Client: The target is a tetratricopeptide repeat protein from Methanosarcinaceae.

Target sequence: MGFLDSLFKKKVEGKTAEEWYALGVRENDPEKKIEYFDKVLKLKPDFAGVWNLRGLEFVVLKRYEEAIASFDKALEIRPVYPEAKYNKEDAETELRKIKASEAKAGEKGEEGTVERKET

Starting minibinder: MSRAARLYDAFYEAGKQTGGFDFEDVARAVERYEAGEMSDAELRAYKRENPDAYRYFIGLLVVVREARKQ

Consultant: All structures and binding effects here are computed, not measured.

Client: Does editing the binder with Phe11Thr + Lys47Glu + Arg55Ser + Arg65Ala compromise recognition?

Consultant: Yes, predicted recognition is badly compromised. In the starting binder, Lys47, Arg55 and Arg65 form salt bridges with the target's Asp90, Glu57 and Glu83 respectively, while Phe11 rests against the target's Tyr21 and Val25. The variant cannot be placed reliably, but removing three positive partners of an acidic surface probably contributes.

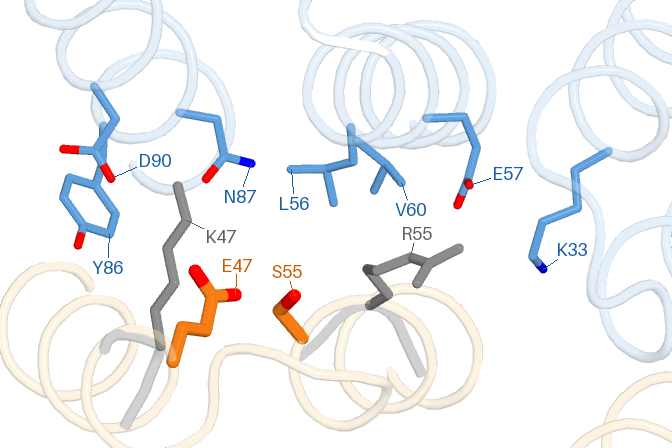
Arg55Ser and Lys47Glu overlaid on the earlier pose near target Glu57 and Asp90, with old side chains gray, new ones orange and target residues blue. Throughout, dashed lines are the polar contacts of just the one model drawn; only those that persist from model to model count as bonds in the text.

Client: After Tyr33Glu + Arg65Lys, does binding go down?

Consultant: Yes, predicted binding falls steeply. Binder Tyr33 and Arg65 originally share target Glu83, through a hydrogen bond and a salt bridge. No dependable complex emerges afterwards. Lysine keeps the charge, but glutamate at 33 may repel Glu83.

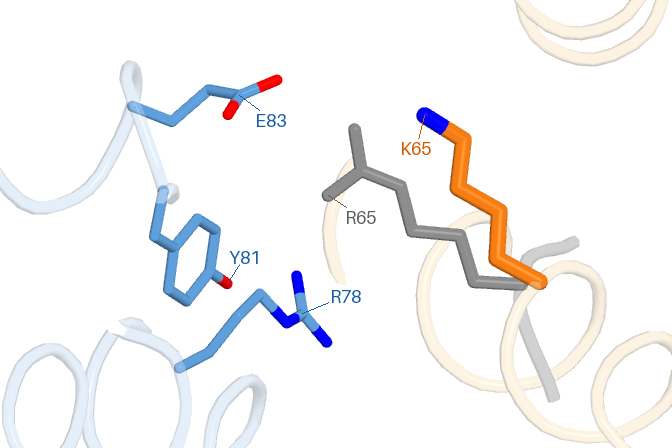
Arg65Lys near target Arg78, Tyr81 and Glu83.

Client: Any binding penalty from Gln17Arg + Thr18Tyr + Gly59Lys + Val62Ala?

Consultant: Yes, a heavy predicted penalty. Binder positions 17 and 18 start with little contact, but Gly59's backbone hydrogen-bonds to target Tyr21, and Val62 meets target Tyr21, Phe47 and Gly49. The new arrangement is uncertain; lysine may crowd this close approach while alanine underfills it.

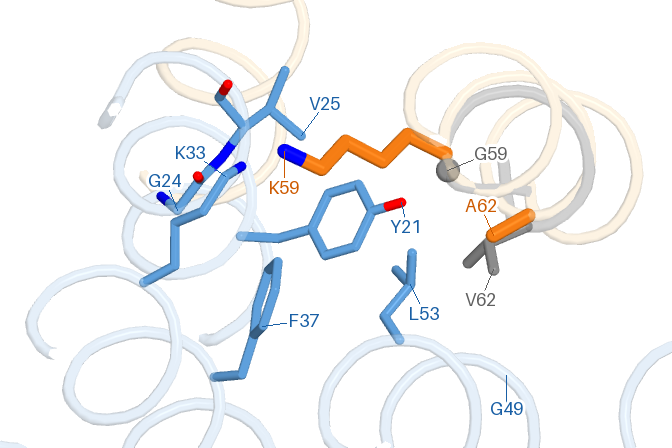
Val62Ala and Gly59Lys overlaid on the earlier pose near target Tyr21, Gly49 and Leu53.

Client: Does Leu43Phe + Leu61Asp compromise recognition?

Consultant: Yes, severely, in the prediction. The binder's Leu43 lies against target Tyr86, and its Leu61 against target Glu83. The variant has no trustworthy placement, though aspartate beside that glutamate is a plausible problem.

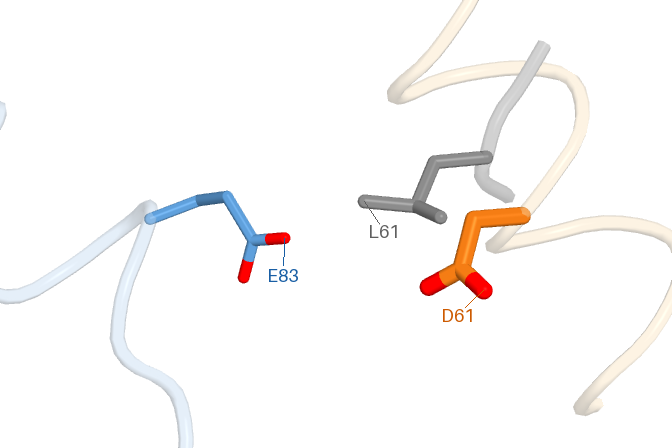
Leu61Asp beside target Glu83.

Client: After Lys47Leu + Glu66Asp, does binding drop?

Consultant: Yes, computed binding drops sharply, so the starting sequence remains the working design. The new contacts are unclear, but leucine cannot reproduce Lys47's polar bonds to target Asn87 and Asp90, and aspartate may fall short of target Phe47, which Glu66 touches.

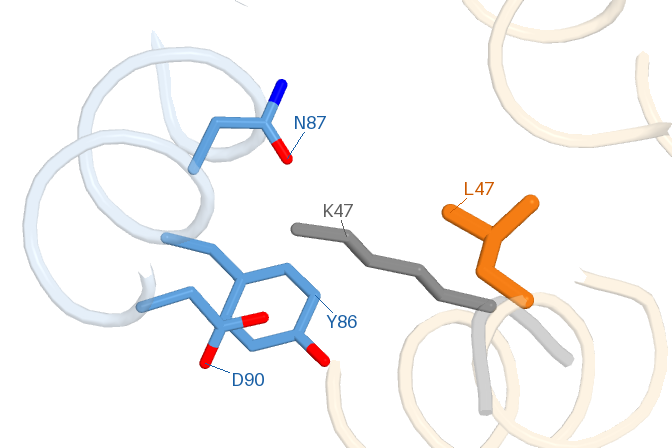
Lys47Leu overlaid on the earlier pose near target Tyr86, Asn87 and Asp90.

Client: Any penalty from Arg3Glu + Val62Ile?

Consultant: None; it's a predicted bonus, and this becomes the working design. Binder position 3 still touches target Glu18, now with like charge, but gains a salt bridge to target Lys9. The larger Ile62 keeps target Phe47 and Gly49 and trades Tyr21 for Leu53. Binder Arg44 loses its bridge to target Glu89. Either edit could account for the gain.

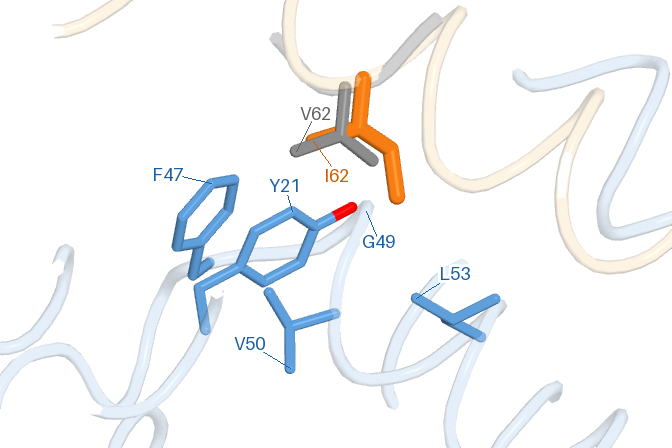
Val62Ile among target Tyr21, Phe47, Gly49 and Leu53.

Client: Does Glu3Asp compromise recognition?

Consultant: No, predicted recognition is essentially unaffected, and the working design keeps Glu3. The shorter aspartate stays against target Glu18 but loses the bridge to target Lys9, suggesting that bridge is worth little.

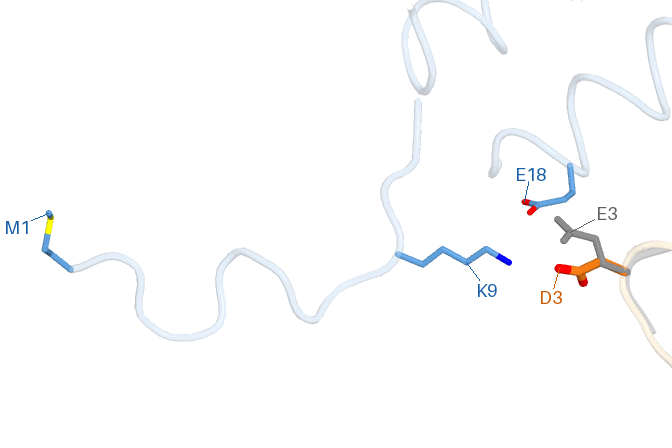
Glu3Asp near target Lys9 and Glu18.

Client: After Tyr56Met + Arg65Tyr, does binding go down?

Consultant: Yes, modelled binding goes far down. Binder Tyr56 touches target Val25 and hydrogen-bonds to target Lys33; methionine does neither. Tyrosine at 65 leans on target Arg78 but gives up the bridge to target Glu83. The binder also loses Arg6's bridge to target Glu18 and Val63's contact with target Tyr21, so the damage may be shared.

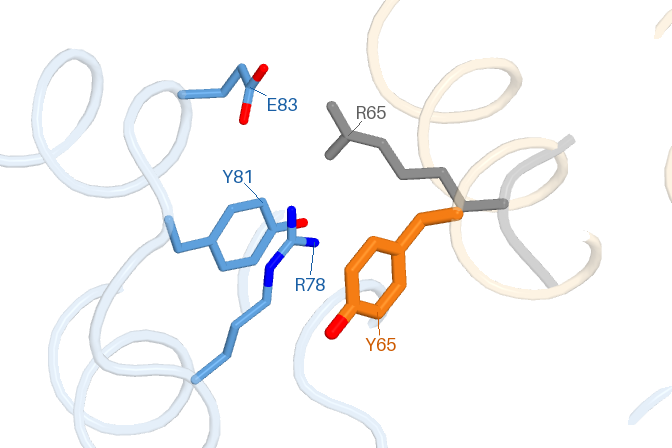
Arg65Tyr near target Arg78, Tyr81 and Glu83.

Client: Any penalty from Ala10Trp + Thr18Asn + Leu43Val + Glu66Ala?

Consultant: Yes, a large one is expected. Binder Ala10 nestles against target Ala22, Val25 and Arg26, whereas tryptophan meets Glu18 and Ala22. Its bulk may explain why binder Glu3 and Arg6 leave Glu18. Binder Asn18 settles against target Asn28, but the shortened side chains at 43 and 66 lose target Tyr86 and Phe47.

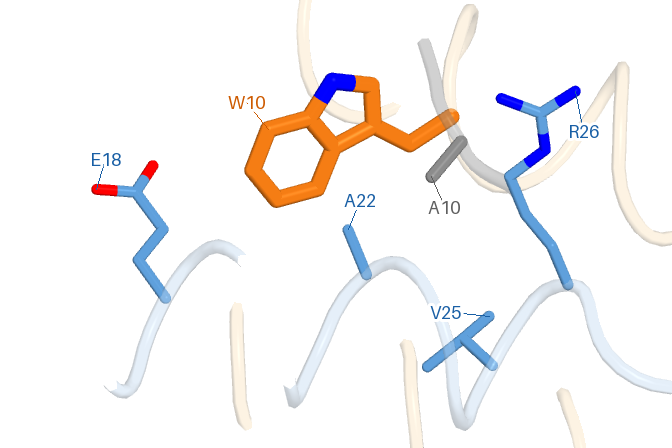
Ala10Trp near target Glu18, Ala22, Val25 and Arg26.

Client: Does Glu66Asp alone compromise recognition?

Consultant: No, predicted recognition holds about level, and the edit is not kept. Binder position 66 lets go of target Phe47, and binder Tyr56 of target Val25, apparently cheaply. That points to Lys47Leu as the likelier culprit in the earlier pair, although the background differs.

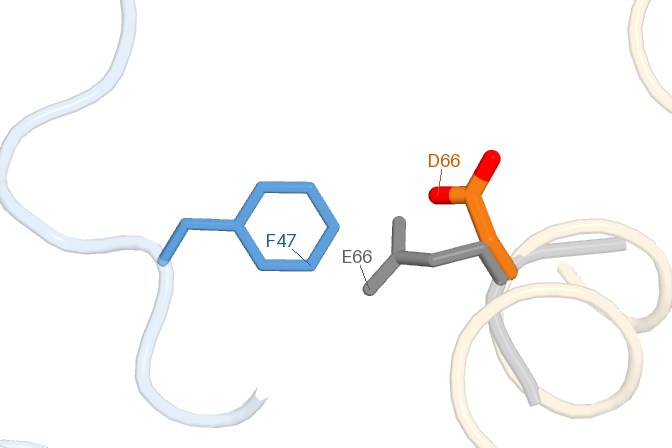
Glu66Asp beside target Phe47.

Client: After Ala10Leu + Glu13Gly + Lys47Val + Ile58Tyr, does binding fall?

Consultant: Yes, predicted binding falls a long way. Beforehand, binder Ile58 fits against target Leu53, Leu56 and Glu83, while binder Ala10 and Glu13 touch target Arg26. Without a credible structure for the variant, crowding at 10 and 58, a helix loosened by glycine and the loss of Lys47's charge all remain possible causes.

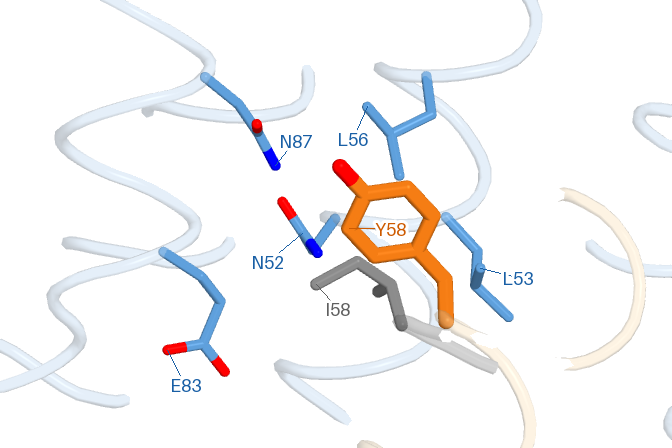
Ile58Tyr among target Leu53, Leu56 and Glu83.

Client: Any penalty from Glu3Ala?

Consultant: None; it's a computed bonus, and Ala3 enters the working design. Alanine makes no lasting contact here, giving up the bridge to target Lys9 but removing a negative charge beside target Glu18. Relief of that repulsion is a likely explanation, perhaps helped by a new bridge from binder Glu13 to target Arg26.

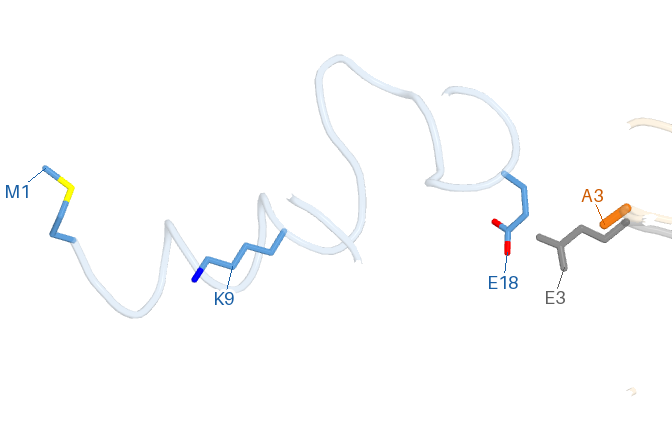
Glu3Ala near target Lys9 and Glu18.

Client: Does Met1Gln + Thr18Ser + Gly20Leu + Gly59Ala compromise recognition?

Consultant: No, predicted recognition improves, and all four join the working design. Binder Ala59 keeps the backbone hydrogen bond to target Tyr21 and adds contact with target Leu53. Binder loop positions 1 and 20 stay off the target, and 18 still only grazes target Asn28. Binder Ala10 loses target Val25, and Phe11 loses target Tyr21. A helix-friendly methyl group at 59 filling a small gap would make sense, but no variant isolates it.

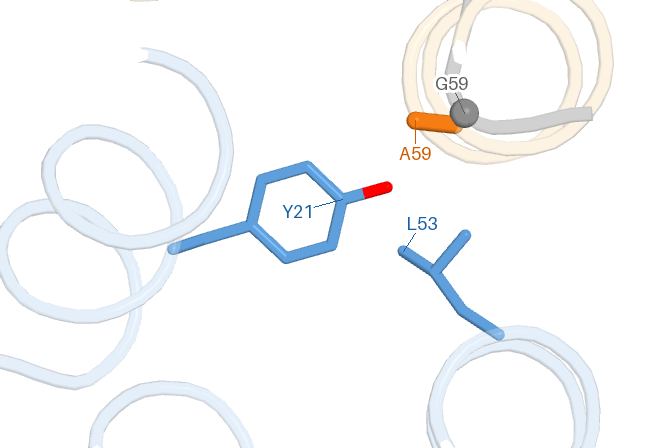
Gly59Ala near target Tyr21 and Leu53.

Client: After Ala27Val, does binding go down?

Consultant: No, it stays about level in the prediction, so Ala27 remains. Neither side chain reaches the target from this spot on the binder's second helix. Binder Ala10 and Tyr56 regain target Val25, without evident benefit.

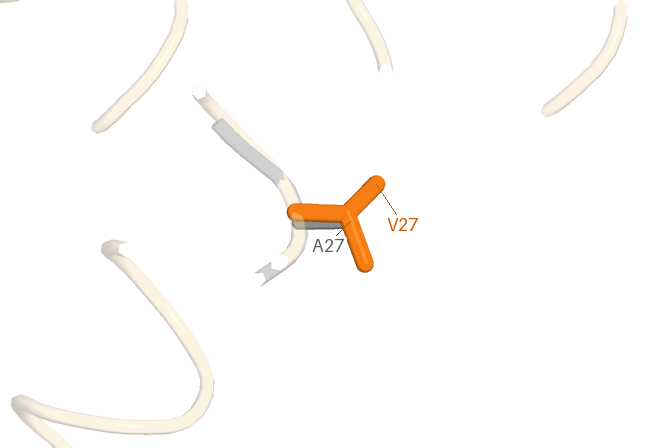
Ala27Val, with no target residue near enough to draw.

Client: Any penalty from Phe11Ala?

Consultant: Yes, a predicted penalty, so Phe11 stays. Its ring lies against target Val25, which alanine only brushes. Contacts with the target's Phe3 and Leu4 also disappear. Binder Ala14 and Tyr56 pick up target Arg26 and Val25 respectively, seemingly too little to replace the lost hydrophobic packing.

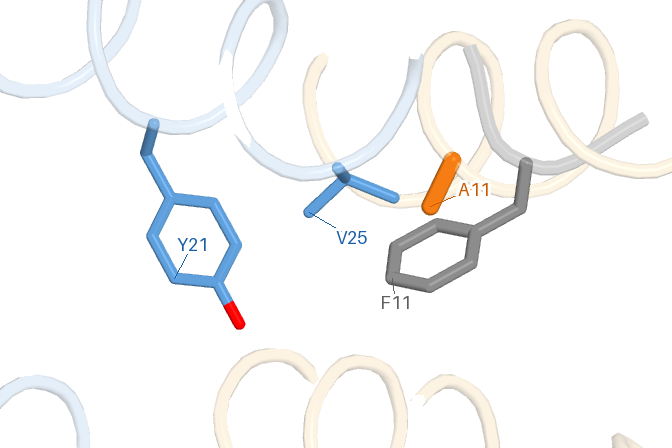
Phe11Ala near target Tyr21 and Val25.

Client: Does Ile62Val compromise recognition?

Consultant: No, modelled recognition is about the same, and Ile62 stays. Valine retains target Tyr21, Phe47 and Gly49, losing only Leu53. Isoleucine's extra carbon seems dispensable here, possibly because binder Ala59 also reaches Leu53.

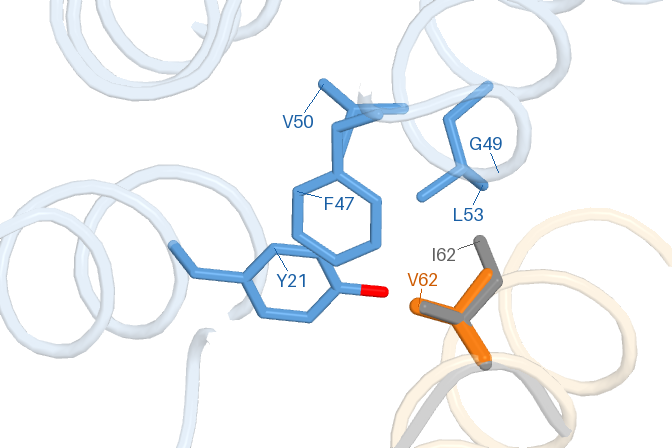
Ile62Val among target Tyr21, Phe47, Gly49 and Leu53.

Client: Which design ranks best overall?

Consultant: The one carrying Met1Gln + Arg3Ala + Thr18Ser + Gly20Leu + Gly59Ala + Val62Ile. It is predicted to bind far better than the start, with a confidently modelled interface.

Its sequence: QSAAARLYDAFYEAGKQSGLFDFEDVARAVERYEAGEMSDAELRAYKRENPDAYRYFIALLIVVREARKQ

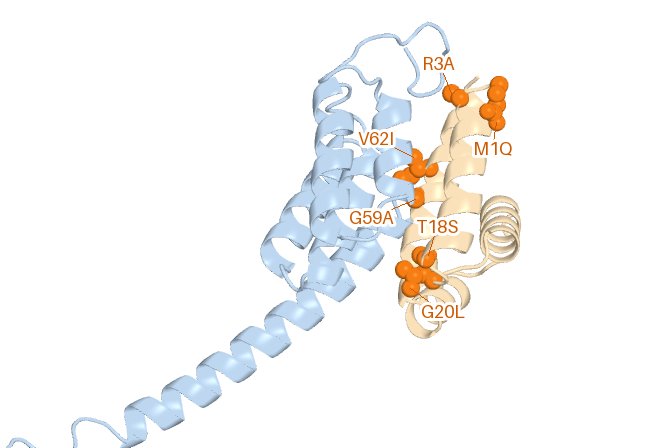
The final complex, with the target pale blue, the binder pale orange and side chains that differ from the start as orange spheres.

Client: What does this target want from a binder?

Consultant: The predictions favor a hydrophobic center with a polar rim. On the binder's fourth helix, that means Ile58, a small residue at 59, and isoleucine or valine at 62, together covering target Tyr21, Phe47, Leu53 and Leu56. On the first helix, they favor Phe11 against target Val25, a small residue at 10, and alanine over an acid at 3.

Around the rim, they favor keeping binder Lys47, Arg55 and Arg65 opposite target Asp90, Glu57 and Glu83, along with the hydrogen bonds of binder Tyr33 and Tyr56. They argue against removing those charges, placing acids at 33 or 61, or adding much bulk at 10, 58 or 59, though these warnings rest on combined edits. Shrinking Phe11 to alanine is predicted to weaken binding on its own.